A binder for this site on the PTS EIIA type-1 domain-containing protein from Bacillota faced a problem of mixed chemistry. Phenylalanines, methionines and valines lay alongside histidines and acidic loops, so covering the greasy surface also meant accommodating polar groups that would otherwise be satisfied by water. All the structures and binding outcomes described here were computed, and none was measured.

The target sequence was: MLSFKKKERSDRQKAAGHTLHVAAPVQGELIDLSNVADQVFSQKMMGEGFAVVPSSEHVVAPVSGKAVTVFPTGHAIGIRTAQGIDVLVHVGLDTVNLKGEGFKVLIHEGDEVQIGQPIVDFDQQVLRRHSLDATTMVIFTEGFRQKIKVNPKKVKAGDVLIEA

The starting 75-residue minibinder was: METVEITDENSDLSQLDPRVAEIVRRIIELLRANPGQEPRNAEYPPAALGQGVIFTYGNEDGKPVVRVEIYERRR

Predicted complex (target, then binder):
């Protein structure tokens, strides 16, 4: 029945409207979110996602959209995509406790950002001095319905990892 | 900035975003299962523009404590 296949594709194309591309936010080792050393994140209480153990200090936007939240300490940035998906970029674990030390935010709240655009630089030596984990997460906090499972691999900032 | 402290899942959370309230309840469950949990932090951007939530959570004197800091972009 060719009509079933055509109808199914048409419905998916109309519902999707626009494919979302999701990139690695930083150079390093991609890991599954379940392996992050904080159970609130690893149990996906904040949403599905993935993480990168960074080998670079330069963080880029993993998605195109509007920077709807820039946390005052600069360690986390919320981006809303055109599809209405909310994405959290979270640099390190417990890094809110640095109170802005070691973070240089490169954008302003309300800015439109493009996938791969620099958004924040951080100083790993500062994190190390405070014994903080630098693992950087991308969390889909609203509007994303897919399960995410990733295998370890090396990535560069801006590498497209997910097309949804 | 508004800060709310929650020590019991039966606390009235109706003033919080429903998603934030659900996260708080799950964190309390996690803390009860892990009575030695050291203080940790998590962040949740709300659906609304210019707002953010910071959770500070851990066990204090053997009891779950979740502090929810709600900040808002000044207008």
């Amino acid at each position: 029945m060719l009509s079933f296949k055509k109808k199914e594709r048409s419905d998916r194309q109309k519902a999707a409207g626009h494919t979302l591309h999701v990139a690695a936010p930083v150079q390093g080792e991609l890991i599954d979110l379940s392996n992050v050393a904080d159970q609130v994140f690893s149990q996906k209480m904040m949403g599905e996602g993935f993480a990168v153990v960074p080998s670079s200090e330069h963080v880029v936007a993993p998605v195109s959209g509007k920077a709807v939240t820039v946390f005052p300490t600069g360690h986390a940035i919320g981006i809303r995509t055109a599809q209405g998906i909310d994405v959290l970029v979270h640099v390190g674990l417990d890094t809110v406790n640095l109170k802005g030390e070691g973070f240089k935010v490169l954008i302003h709240e309300g800015d439109e950002v493009q996938i791969g655009q620099p958004i924040v630089d951080f100083d790993q030596q500062v994190l190390r001095r405070h014994s903080l984990d630098a693992t950087t997460m991308v969390i889909f906090t609203e509007g994303f319905r897919q399960k995410i499972k990733v295998n370890p691999k090396k990535v560069k900032a801006g590498d497209v990892l997910i097309e949804a | 900035m508004e800060t709310v402290e929650i020590t019991d899942e039966n606390s009235d959370l109706s003033q919080l975003d429903p998603r934030v309230a659900e996260i708080v309840r799950r964190i309390i469950e996690l803390l009860r299962a892990n009575p030695g949990q050291e203080p940790r932090n998590a962040e949740y951007p709300p659906a609304a523009l210019g707002q953010g939530v910071i959770f500070t959570y851990g066990n204090e004197d053997g009891k779950p404590v979740v502090r929810v800091e709600i900040y808002e972009r000044r207008r």

The binder's first helix lay against target V40, M45 and M46, while its second strand ran from target D38 and D94 past F71, H75 and H90. The following loop reached target V68 and R80. Each new design was made from the working design, the best one so far, which at the outset was this starting sequence.

The first design carried E43N/Q51E. Binder E43, in the second strand, rested on target F71 and hydrogen-bonded to H75 and H90, while binder Q51 bonded through its loop backbone to target T69. Under E43N/Q51E, the predicted interface became neither stronger nor weaker. Asparagine kept the histidine bonds and added contact with target A76, and the backbone bond at position 51 survived. A neutral side chain could apparently serve these histidines too. Neither substitution was kept.

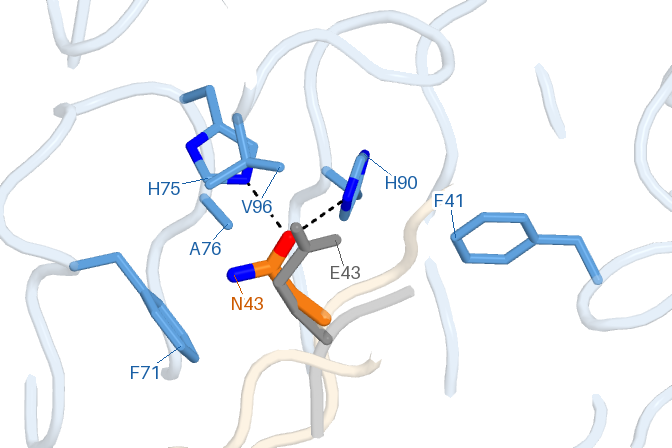
E43N is shown with the old side chain in gray, the new one in orange, and target residues including F71, H75, A76 and H90 in blue. The close-ups each come from a single predicted structure, whose polar contacts are dashed; some don't hold up in repeat predictions, and the text doesn't count them.

R40W replaced a second-strand arginine that formed salt bridges with target D38 and D94 and a hydrogen bond to the backbone of target A37. With this substitution, predicted binding suffered. The tryptophan found no stable partner, the binder shifted, and its loop lost contact with target R80 and V68. An uncharged indole probably could not anchor the strand between the aspartates, and the arginine stayed.

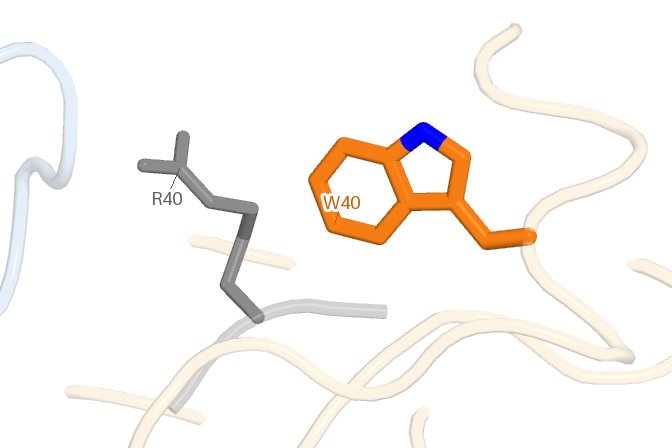
R40W is shown with the old binder laid onto the new pose and no target residue near enough to draw.

In R26H/I54N, the binder's helix residue R26 had leaned on target M45, and I54, in its third strand, on target F71. According to the prediction, the pair made the binder far worse at holding the target. Histidine still met M45, but asparagine left F71 and only grazed target V96, and the binder's loop came away from target V68 and T69. Losing either the hydrophobic cover on F71 or the arginine's charge could have contributed. Both substitutions were dropped.

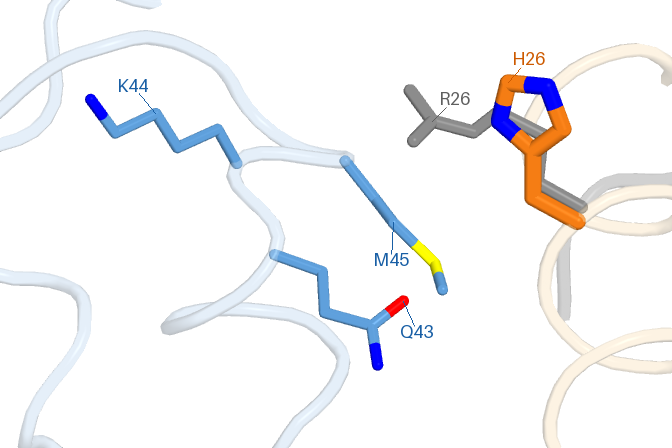
R26H is shown beside target Q43, K44 and M45.

A48G removed the methyl group of a loop alanine that only brushed target R80. The binder bearing it was expected to engage the target about as tightly as the working design did. Glycine made no lasting contact, which suggested that the methyl had contributed little, and the working design stood.

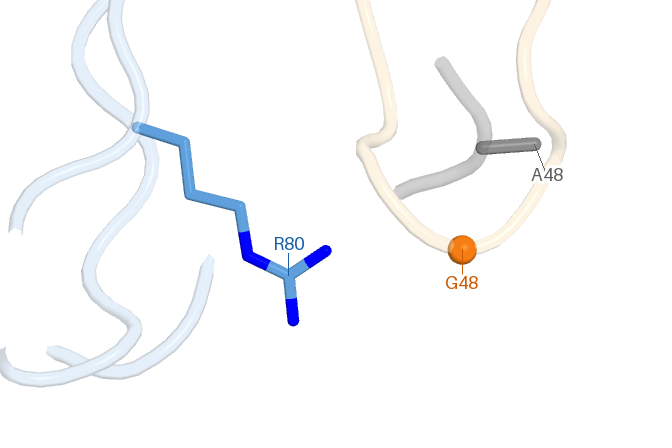
A48G is shown beside target R80.

N34Y/G50Y altered two binder loop residues: N34 had skimmed target Q39, and G50 had shared a backbone hydrogen bond with target V68. The variant showed reduced binding in the model and was set aside. Y34 settled against Q39, but Y50 held no steady contact, and binder L49 also slipped off V68. The loop may have needed glycine's small size or flexibility to approach the target, although G50Y was never tested alone.

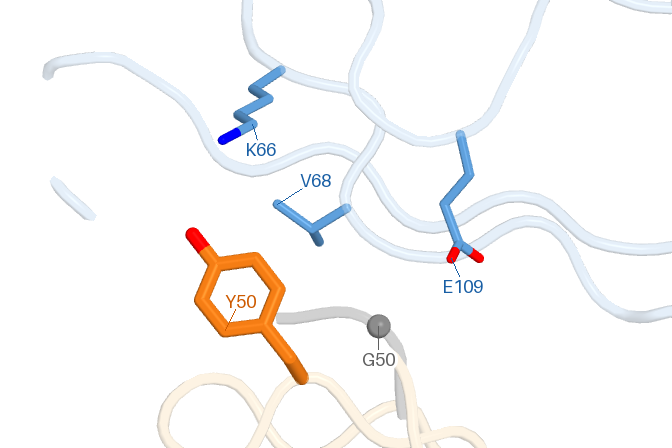
G50Y is shown with target K66, V68 and E109.

E43S shortened the glutamate that lay against target F71 and bonded to H75 and H90. Under E43S, the modelled interface became stronger, and this became the working design. Serine still touched F71 and bonded to H75, while its backbone bonded to H90. Binder N41 gained packing against target D94, although the binder's loop gave up some contacts with target T141, R80 and V68. Since the asparagine design had also removed this charge without benefit, the likelier explanation was that a smaller polar group fitted better among the rings.

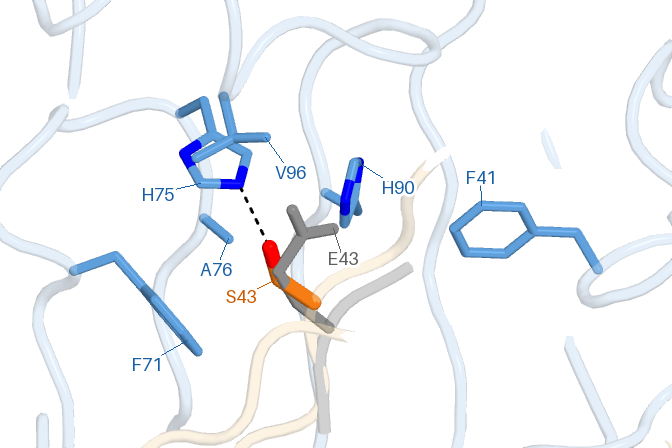
E43S is shown among target F41, F71, H75 and H90.

I23L/R26H changed the binder's first helix, where I23 now lightly touched target M45 and M46, and R26 lay along M45 and bonded to the backbone of target Q43. For this pair, computed binding suffered, and neither was kept. Leucine made fuller contact with the methionines, while histidine kept M45 but lost the Q43 bond. Both designs containing R26H had now fared poorly, casting suspicion on the shorter, mostly neutral histidine without isolating its effect.

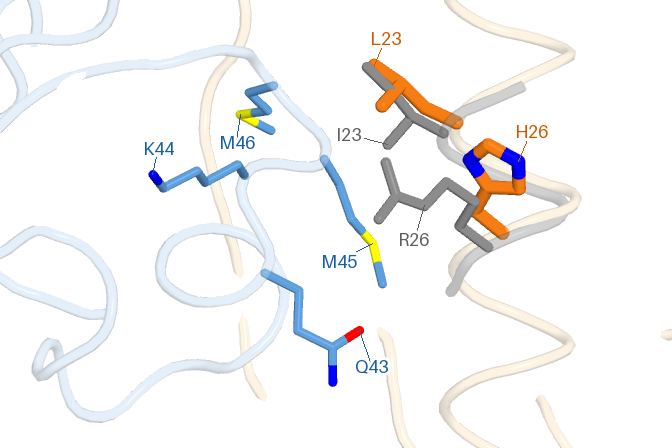
I23L/R26H is shown with target Q43, K44, M45 and M46.

N41H replaced a second-strand asparagine that touched target D94 and V96, bonding to D94 through its backbone and also to target N97. The prediction left the binder no better or worse at holding the target. Histidine preserved those hydrogen bonds and added one to D94, and the binder's loop regained contacts with target R80 and V68 while losing F71. The added contacts brought no evident benefit, perhaps because asparagine already satisfied this polar edge, and it was retained.

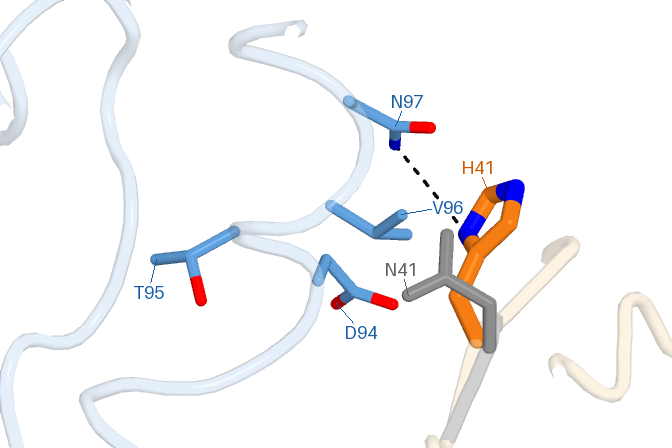
N41H is shown against target D94, T95, V96 and N97.

In L30A/A42K, binder L30 had reached from the helix to target Q39 and M45, and binder A42 from the second strand to target F41. The binder bearing both substitutions was predicted to engage the target far less tightly than the working design did, and was discarded. The pose moved, A30 scarcely reached M45, and K42 turned to target A37 and D94, while binder R40 lost its hold on target A37 and D38. Lysine may have competed with the arginine, but the lost leucine packing could have mattered as much.

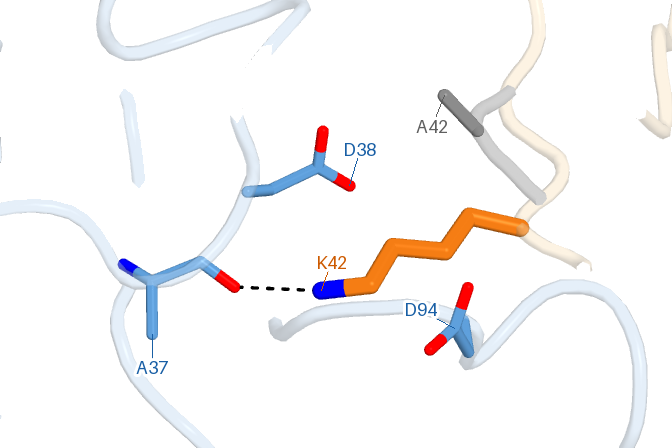
A42K is shown near target A37, D38 and D94, with the old binder laid onto the new pose.

R26K exchanged the helix arginine that contacted target M45 and the backbone of Q43. The variant showed essentially unchanged binding in the model and was not adopted. Lysine stayed against M45 without bonding to Q43, so that bond appeared dispensable, at least when the side chain remained long and positive.

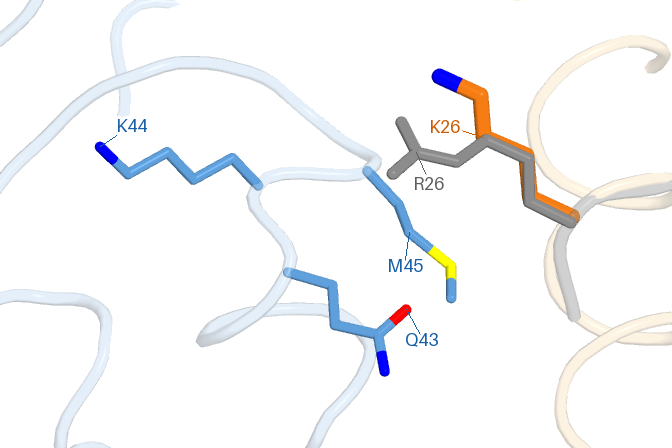
R26K is shown beside target Q43, K44 and M45.

R40E reversed the charge of the binder arginine that bridged target D38 and D94 and bonded to A37. Under R40E, the predicted interface became weaker, so arginine remained. The salt bridges disappeared, the glutamate sat close to D38, and binder S43 lost its backbone bond to target H90. Repulsion between carboxylates probably contributed, and, as with tryptophan, the aspartates were left without their positive partner.

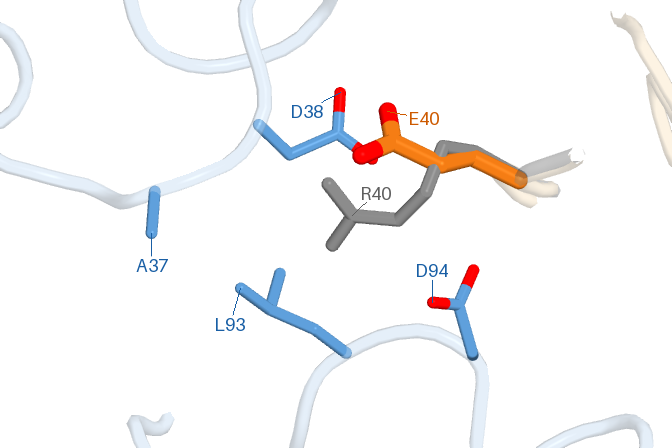
R40E is shown with target A37, D38, L93 and D94.

R26I put a branched hydrocarbon in place of the binder arginine lying on target M45 and bonding to Q43. Here predicted binding suffered greatly, and the substitution was rejected. Isoleucine kept M45 and lost Q43, just as lysine had, and the binder even gained contacts elsewhere, so the contacts did not explain the drop. The comparison with lysine suggested that positive charge, or a long flexible side chain, mattered at this position.

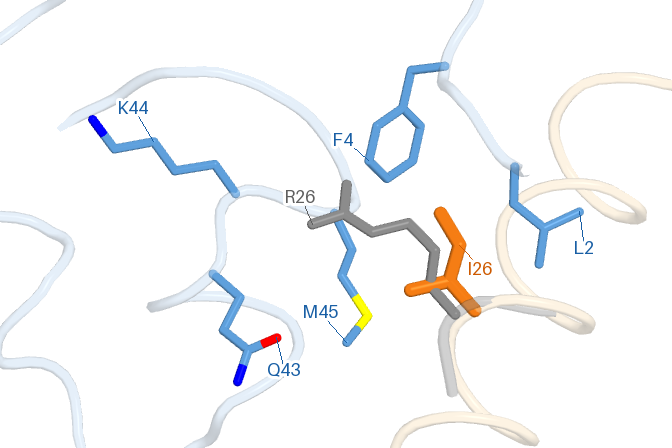
R26I is shown with target L2, F4, Q43, K44 and M45.

R40K/A48H changed both the binder arginine engaging target A37, D38 and D94 and the loop alanine at the fringe of target R80. According to the prediction, the pair made the binder no better or worse at holding the target. Lysine preserved the salt bridges without the A37 bond, and histidine remained marginal to R80. Set beside tryptophan and glutamate, this pointed to positive charge as the main requirement at position 40. The working design was unchanged.

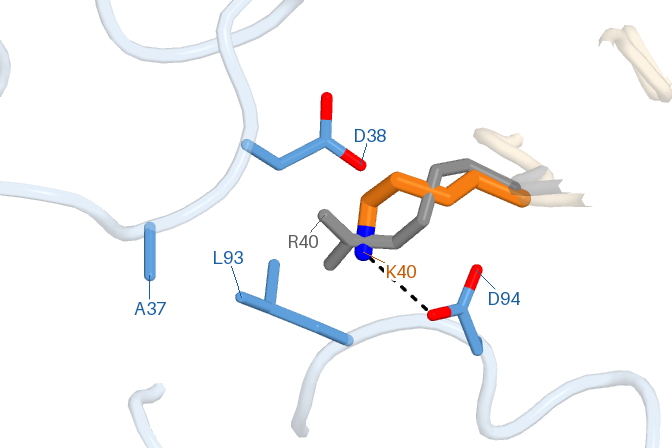
R40K is shown with target A37, D38, L93 and D94.

In V4I/P45M, binder V4 sat in the first strand with no consistent target contact, while binder P45, just past the second strand, touched target T69, F71 and L88. The binder bearing this pair was predicted to engage the target more tightly than the working design did, and took its place. The new methionine lay against target V68, G78 and D86, and its backbone bonded to target T141. Binder A47 regained its backbone bond to target R80 and met E142. Methionine's reach and freer backbone offered the likelier explanation, as I4 still made no steady contact, but an effect of V4I on the fold could not be excluded.

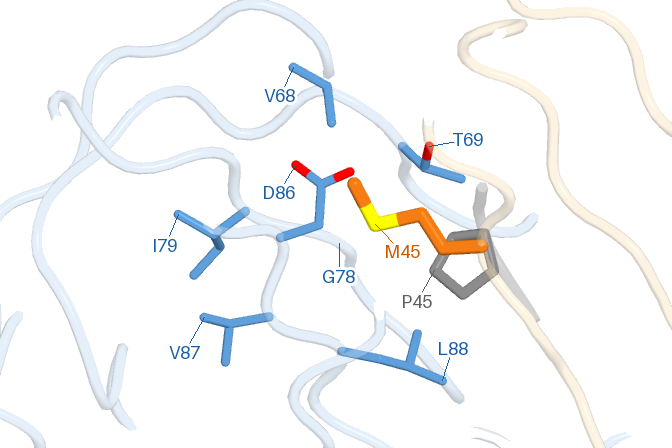
P45M is shown with target V68, T69, G78, D86 and L88.

A47L enlarged the loop alanine that touched target E142 and bonded through its backbone to target R80. The variant showed reduced binding in the model and was not kept. Leucine maintained those contacts and binder L49 returned to target V68, but binder M45 lost V68 and its bond to target T141. The extra bulk may have rearranged the loop at the methionine's expense.

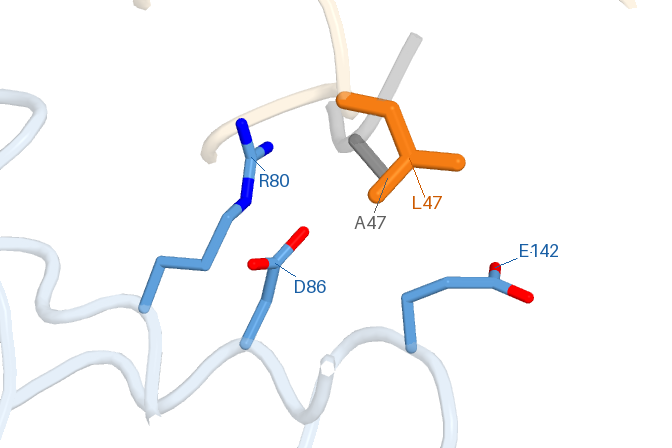
A47L is shown with target R80, D86 and E142.

N41H/G52S replaced binder N41, which engaged target D94, V96 and N97, and binder G52, a third-strand residue in glancing contact with target T69 and F71. Under this pair, the computed interface became neither stronger nor weaker, and neither substitution was adopted. Histidine again added a bond to D94, S52 rested on F71, and binder S43 gained a bond to target H90. Binder M45 lost its bond to target T141, so either the changes offset one another or none counted for much.

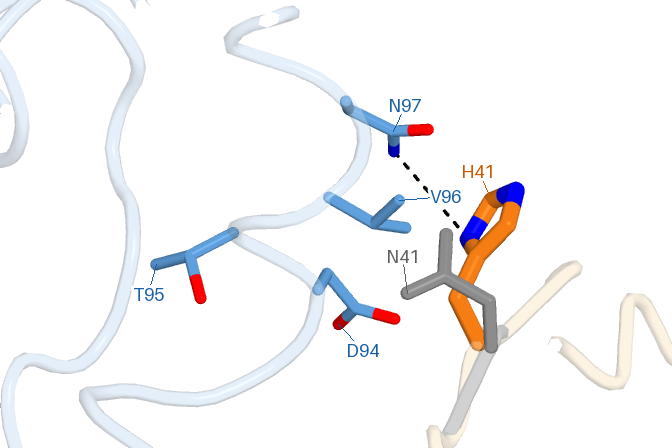
N41H is shown with target D94, T95, V96 and N97.

The best design overall therefore carried V4I/E43S/P45M. It was predicted to bind far better than the starting design, and its interface was modelled with confidence.

Its sequence was: METIEITDENSDLSQLDPRVAEIVRRIIELLRANPGQEPRNASYMPAALGQGVIFTYGNEDGKPVVRVEIYERRR

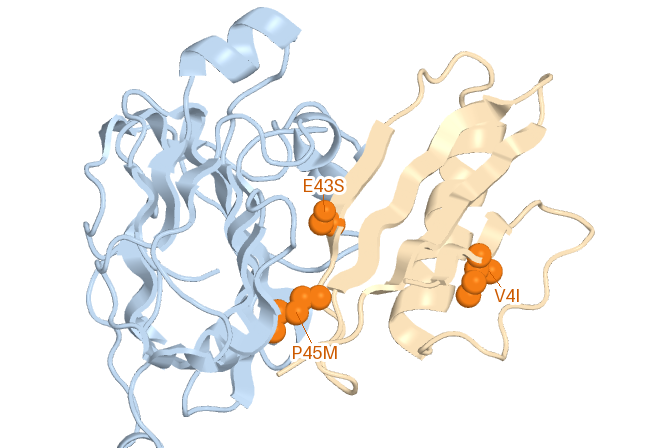
The final complex is shown with the target in pale blue, the binder in pale orange, and the side chains that differ from the start as orange spheres.

Along the binder's second strand, the predictions favored arginine or lysine at position 40 for target D38 and D94, a hydrogen-bonding asparagine or histidine at 41, and a small polar serine at 43 beside target H75 and H90. On the helix, they favored a long positive side chain at 26, next to target M45. Evidence from paired substitutions, and thus less certain, supported methionine at binder position 45 against target V68 and G78, glycine at 50, alanine at 42, and the binder's hydrophobic L30 and I54 over target M45 and F71, respectively. The predictions argued against an acidic or bulky aromatic residue at binder position 40, isoleucine and possibly histidine at 26, and leucine in place of the small alanine at 47.